# Fitting a nanobody to Pseudomonas acyl carrier protein

A patch of exposed methionine and leucine side chains, bordered by charged residues, poses a double problem: a binder must cover the greasy surface without stranding the polar groups beside it. This largely helical site lay on acyl carrier protein from Pseudomonas, and the binder was a nanobody (VHH).

Target sequence: MNRNEIQQHVFNTIGRILVDKSEIHEDSSFKDLMLDEDDVNELFKQLQDDYGFEFPAAVKLRAVEKPEELILPMLVDLILMLKKDQPKRSGEKTEGTSKE

Starting nanobody: QVQLQESGGGLVQPGGSLRLSCAASGSLSSMKAVGWYRQAPGKQREQVATIFSDEFIYYADSVKGRFTISRDNAKNTVYLQMNSLKPEDTAVYYCNAKGIDPYQNLTESWGQGTQVTVSS

All structures and effects were determined by computation, not by experiment. Numbering ran sequentially along each chain, without an antibody scheme. Each candidate was made by mutating the working design, meaning the best nanobody so far.

## 1. Positions 99 and 105

The first candidate changed G to M at position 99 and N to L at position 105, both in CDR3. G99 had only grazed target M81, and N105 target N2. In this variant, predicted binding was far weaker than in the working design. No reliable pose emerged, and both mutations were dropped. Lost glycine flexibility or lost polarity could have been responsible.

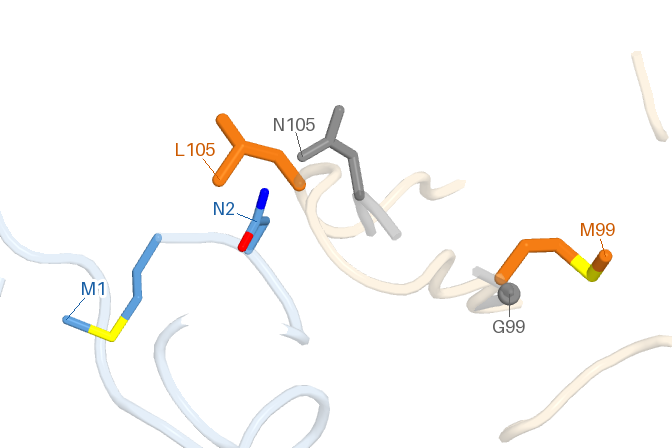
G to M at position 99 and N to L at position 105, overlaid on the earlier pose, with old side chains gray, new ones orange, and target M1 and N2 blue. These views use one predicted model apiece and draw its polar contacts as dashes; some don't hold up in repeat predictions, and the text doesn't count them.

## 2. Position 103

Y to N at position 103 replaced a CDR3 ring that brushed target N2. The mutation left predicted binding essentially unchanged and was not kept. N103 made a backbone hydrogen bond to target N2, and the ring appeared dispensable.

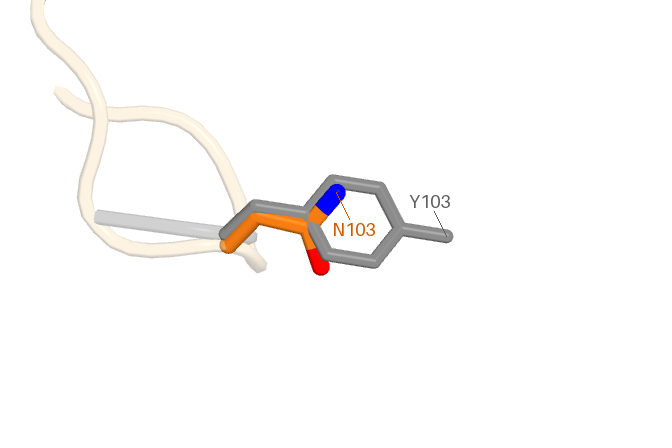
Y to N at position 103, with no target residue near enough to draw.

## 3. Position 32

K to H at position 32 altered a CDR1 lysine that lay against target D77 and M81 and formed a salt bridge with D77. The computed call: worse, so lysine stayed. Histidine touched M81 but lost D77, probably because it was shorter and mostly uncharged.

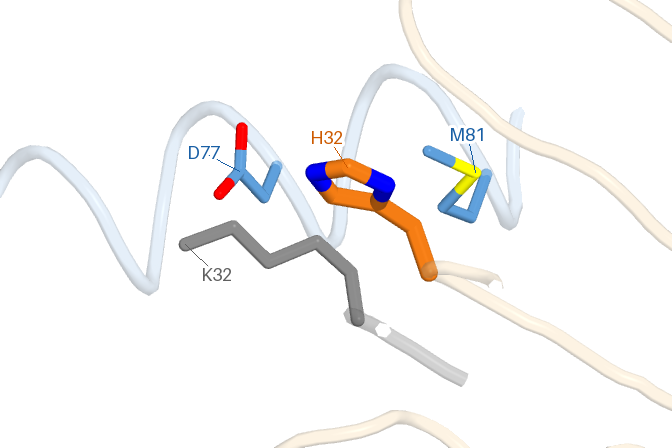
K to H at position 32, with target D77 and M81.

## 4. Positions 56 and 106

F to D at position 56 came with L to K at position 106. In CDR2, F56 had nestled among target A58, V59, R62, M74 and L78; in CDR3, L106 had covered target L80 and M81. The pair was predicted to be strongly detrimental to binding and was discarded. The complex could not be modelled confidently. Putting charges against nonpolar surface was a plausible cause, though neither mutation was isolated.

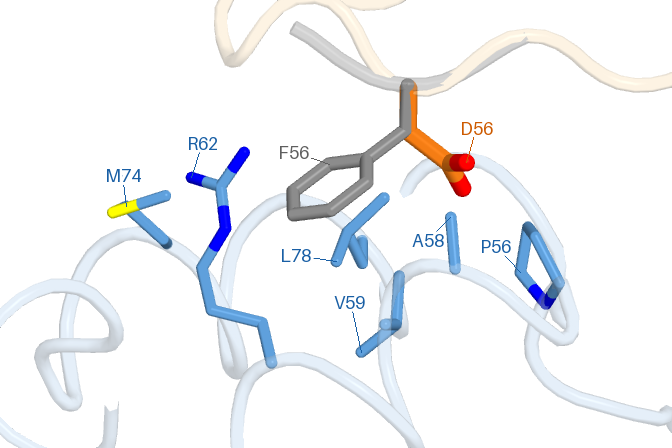
F to D at position 56, overlaid on the earlier pose, with target P56, A58, V59, R62, M74 and L78.

## 5. Position 57

I to Y at position 57 enlarged a CDR2 residue that scarcely reached target P56. In this variant, predicted binding was about as strong as in the working design, which was retained. The pose shifted, yet tyrosine also only skimmed P56, suggesting a peripheral position.

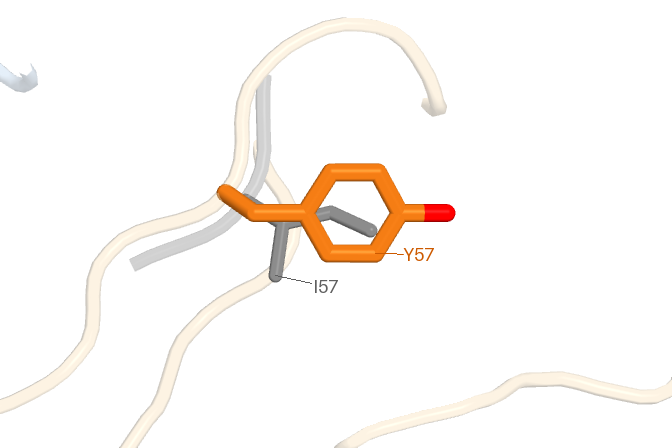
I to Y at position 57, with no target residue near enough to draw.

## 6. Position 106

L to I at position 106 reshaped the side chain resting on target L80 and M81. The mutation greatly weakened predicted binding, and leucine stayed. No trustworthy pose remained. Since both isomers are hydrophobic, branching nearer the backbone may have spoiled the fit or the loop conformation.

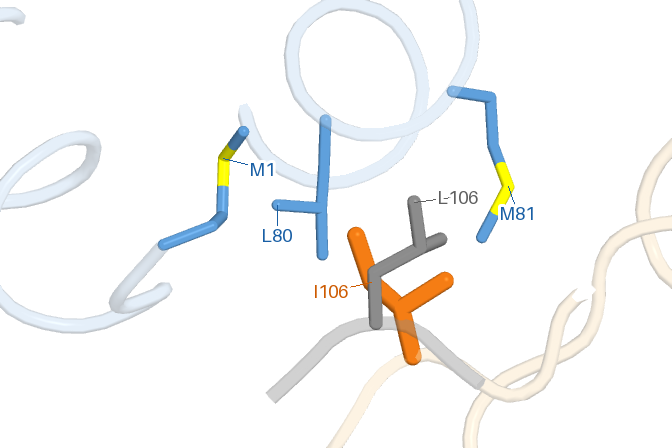
L to I at position 106, with target M1, L80 and M81.

## 7. Positions 33 and 57

A to Y at position 33 was paired with I to F at position 57. A33, in CDR1, had sat against target M81, while I57 had grazed target P56. The computed call: far worse, and neither was kept. Without a dependable pose, crowding by the large ring at position 33 was only a suspicion, supported by position 57 having tolerated tyrosine.

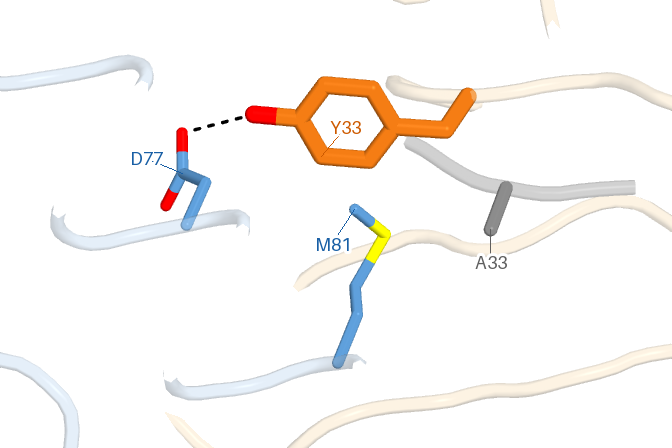
A to Y at position 33, with target D77 and M81.

## 8. Positions 52 and 106

This candidate combined F to M at position 52 with L to F at position 106. F52, in CDR2, had contacted target L78, M81 and L82, and L106 target L80 and M81. Together they were predicted to be highly detrimental to binding and were dropped. The binder's placement was uncertain. The shape sensitivity seen at position 106 offered one explanation, but methionine could also have contributed.

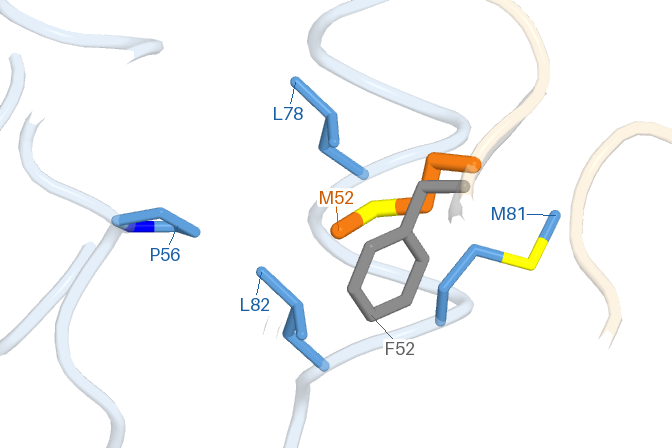
F to M at position 52, with target P56, L78, M81 and L82.

## 9. Position 104

Q to W at position 104 replaced a CDR3 glutamine that leaned on target R3 and N4 and shared a backbone-to-backbone hydrogen bond with R3. In this variant, predicted binding was much weaker than in the working design, so glutamine stayed. No convincing pose formed; the bulky indole may have prevented the backbones from meeting.

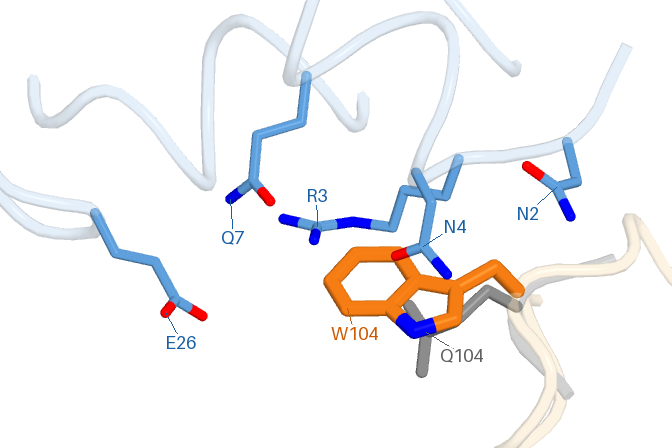
Q to W at position 104, overlaid on the earlier pose, with target N2, R3, N4, Q7 and E26.

## 10. Position 100

I to M at position 100 changed a CDR3 residue touching target R3, L80 and M81. The mutation weakened predicted binding and was rejected. Methionine kept R3 and L80 but lost M81, while binder Q104 lost its hydrogen bond to target R3 and its contact with N4. The stiffer isoleucine probably helped hold the loop in place.

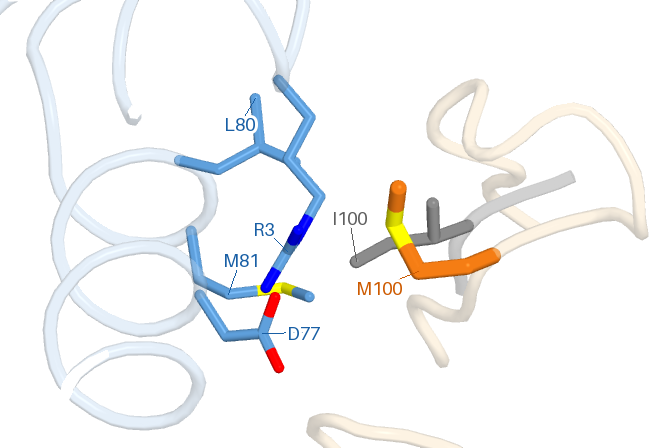
I to M at position 100, with target R3, D77, L80 and M81.

## 11. Position 104

Q to D at position 104 shortened and charged the residue lying along target R3 and N4. The computed call: far worse, leaving glutamine in place. Despite the nearby arginine, the acid yielded no reliable pose. Taken with tryptophan, this suggested a need for glutamine's particular size and neutral polarity.

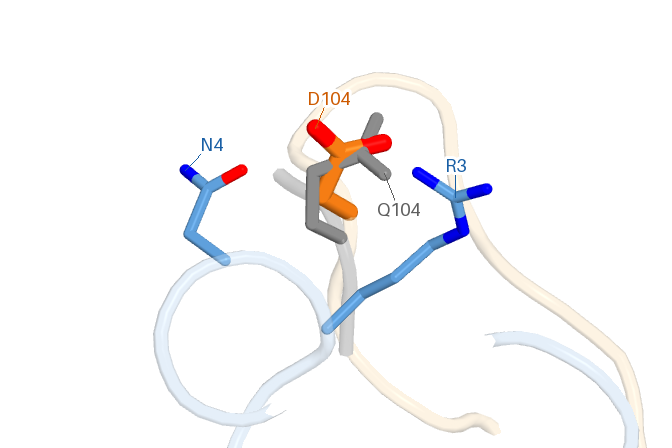
Q to D at position 104, with target R3 and N4.

## 12. Position 56

F to Y at position 56 added a hydroxyl to the ring among target A58, V59, R62, M74 and L78. This was predicted to be severely detrimental to binding and was not kept. New contacts could not be assigned with confidence. The pocket seemingly accommodated polar groups poorly, consistent with the earlier aspartate candidate.

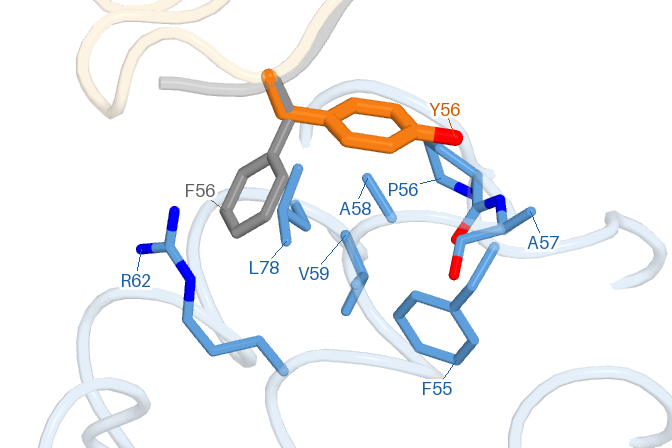
F to Y at position 56, overlaid on the earlier pose, with target F55, P56, A57, A58, V59, R62 and L78.

## 13. Positions 52 and 54

F to L at position 52 accompanied D to G at position 54, both in CDR2. F52 had covered target L78, M81 and L82; D54 had no lasting contact. In this variant, predicted binding was stronger, and it became the working design. Leucine touched the same residues and glycine made no steady contact, so the contacts did not explain the gain. Easier packing, backbone freedom or removal of a charge could each have helped.

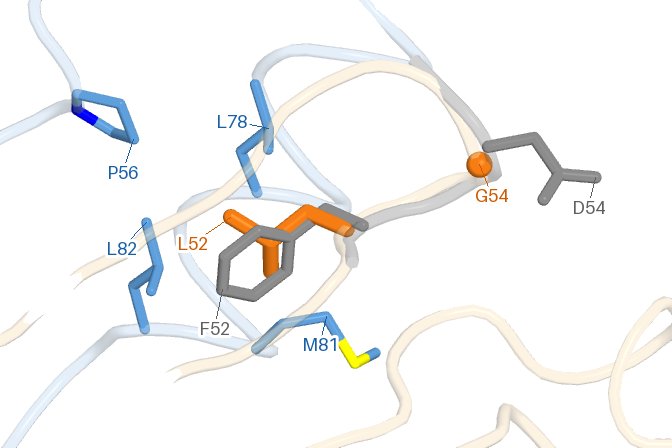
F to L at position 52 and D to G at position 54, with target P56, L78, M81 and L82.

## 14. Position 58

Y to I at position 58 removed a CDR2 ring that rested on target L82. The mutation left predicted binding about the same and was not adopted. Isoleucine met target P56 instead, apparently trading one nonpolar contact for another.

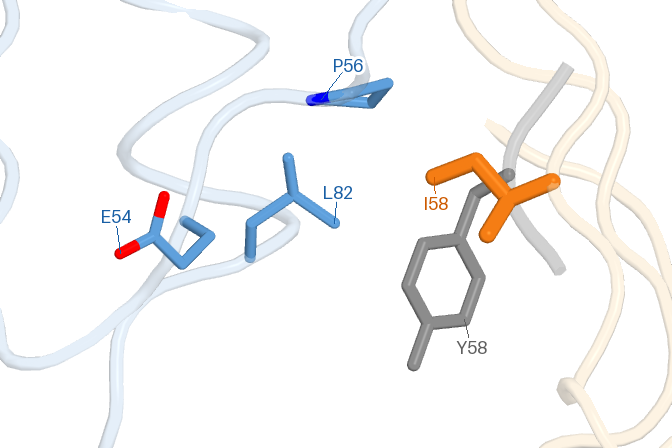
Y to I at position 58, with target E54, P56 and L82.

## 15. Position 53

S to V at position 53 replaced a CDR2 serine with no persistent target contact. The computed call: better, and valine joined the working design. It reached target M74 and L78, probably burying more hydrophobic surface. Binder G54 gained a backbone hydrogen bond to target R62, and binder K98 a hydrogen bond to the backbone of target M81. Meanwhile binder L52, F56 and Y58 lost contact with target M81, M74 and L82, respectively, suggesting that the loop had resettled.

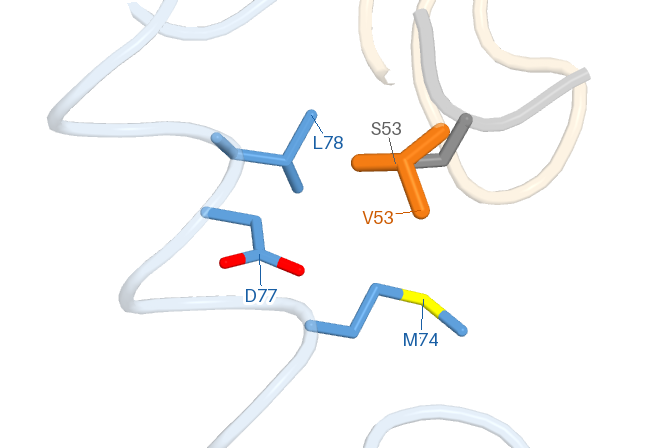
S to V at position 53, with target M74, D77 and L78.

## 16. Position 33

A to T at position 33 enlarged the side chain against target M81. Applied to this binder, it was predicted to be detrimental to binding, so alanine stayed. Threonine still touched M81, but binder L52 lost target L82. As the tyrosine candidate had hinted, room here seemed limited.

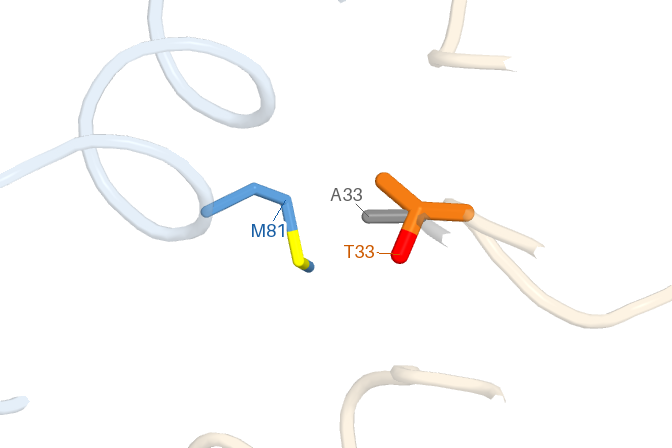
A to T at position 33, with target M81.

## 17. Position 54

G to E at position 54 replaced the glycine whose backbone hydrogen-bonded to target R62. In this variant, predicted binding was weaker than in the working design, and glycine stayed. Binder E54 and F56 both picked up target M74, but the hydrogen bond disappeared. The acidic side chain may have moved the turn out of position.

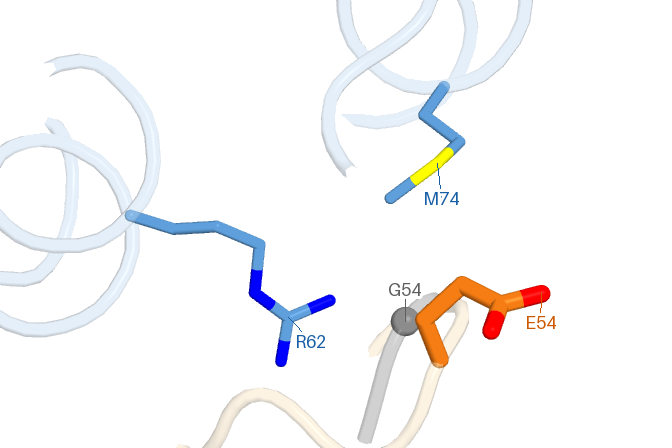
G to E at position 54, with target R62 and M74.

## 18. Positions 52 and 54

L to W at position 52 came with G to R at position 54. L52 had touched target L78 and L82, and G54 had bonded to target R62. The pair sharply weakened predicted binding and was discarded.

Both positions kept their contacts, with W52 adding target M81 and R54 target M74. Binder F56 also regained M74, while target D85 gained a hydrogen bond from binder Y37 and a salt bridge from binder K98. However, binder A33 lost target M81, and binder V53 and F56 lost target L78. Added bulk at either position may have pried apart packing that mattered more than the new contacts.

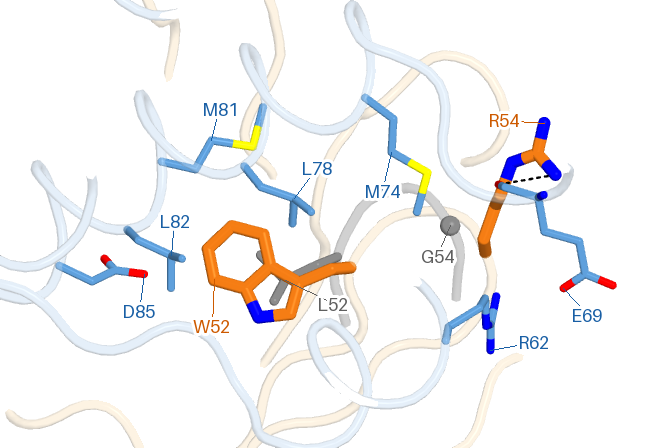
L to W at position 52 and G to R at position 54, with target R62, E69, M74, L78, M81, L82 and D85.

## 19. Position 58

Y to I at position 58 recurred, now with valine at position 53 and the tyrosine only brushing target P56. The computed call: better, and the mutation was kept. Isoleucine settled against P56, although binder K98 lost its hydrogen bond to target M81. The earlier neutral swap had cost a contact with target L82; here that contact was already gone, which may explain the difference.

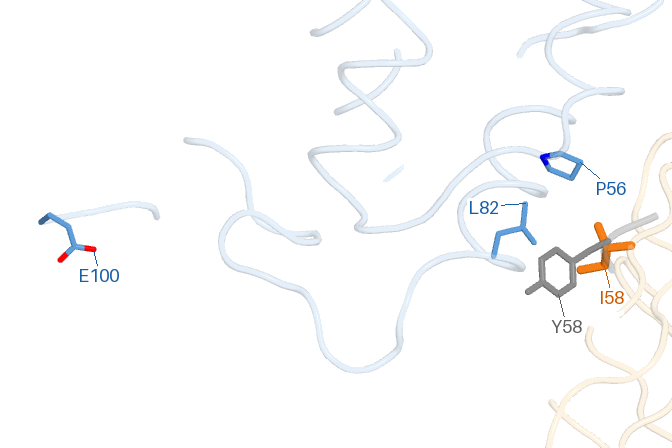
Y to I at position 58, with target P56, L82 and E100.

## The resulting design

Candidate 19 was the best overall, with a confidently modelled interface and far better predicted binding than the start. It carried F to L at position 52, S to V at position 53, D to G at position 54 and Y to I at position 58.

Final nanobody: QVQLQESGGGLVQPGGSLRLSCAASGSLSSMKAVGWYRQAPGKQREQVATILVGEFIIYADSVKGRFTISRDNAKNTVYLQMNSLKPEDTAVYYCNAKGIDPYQNLTESWGQGTQVTVSS

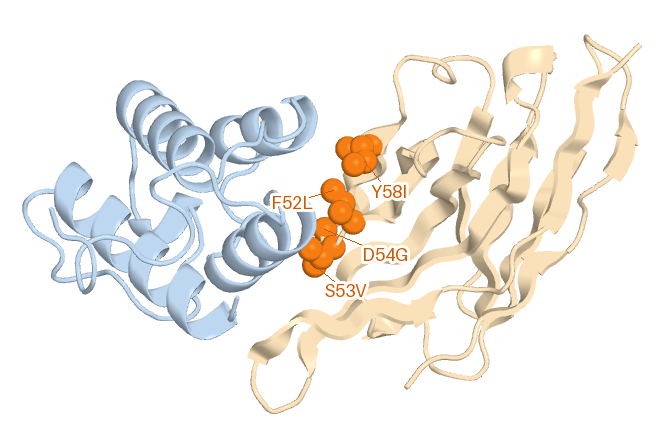
The whole final complex, with the target pale blue, the binder pale orange and side chains differing from the start as orange spheres.

## What the predictions favored

In CDR2, the predictions favored aliphatic side chains of modest size: L52 on target L78 and L82, V53 on target M74, D77 and L78, and, once valine was present, I58 on target P56. Glycine suited position 54, its backbone bonding to target R62, although its initial benefit was never separated from that of L52. Position 56 did best as a plain phenyl ring among target A58, V59, R62 and L78.

Elsewhere they favored the original residues: positive K32 opposite target D77, small A33 against target M81, branched I100 and L106 around target L80, and neutral Q104 pairing its backbone with target R3. Positions 57 and 103 each tolerated a substitution.

The changes to avoid were added polarity at position 56, extra bulk at 33, loss of charge at 32, an acid or large ring at 104, and long charged side chains at 54. Even conservative hydrophobic swaps at 100 and 106 lowered predicted binding, so side-chain shape appeared to matter as well as hydrophobicity.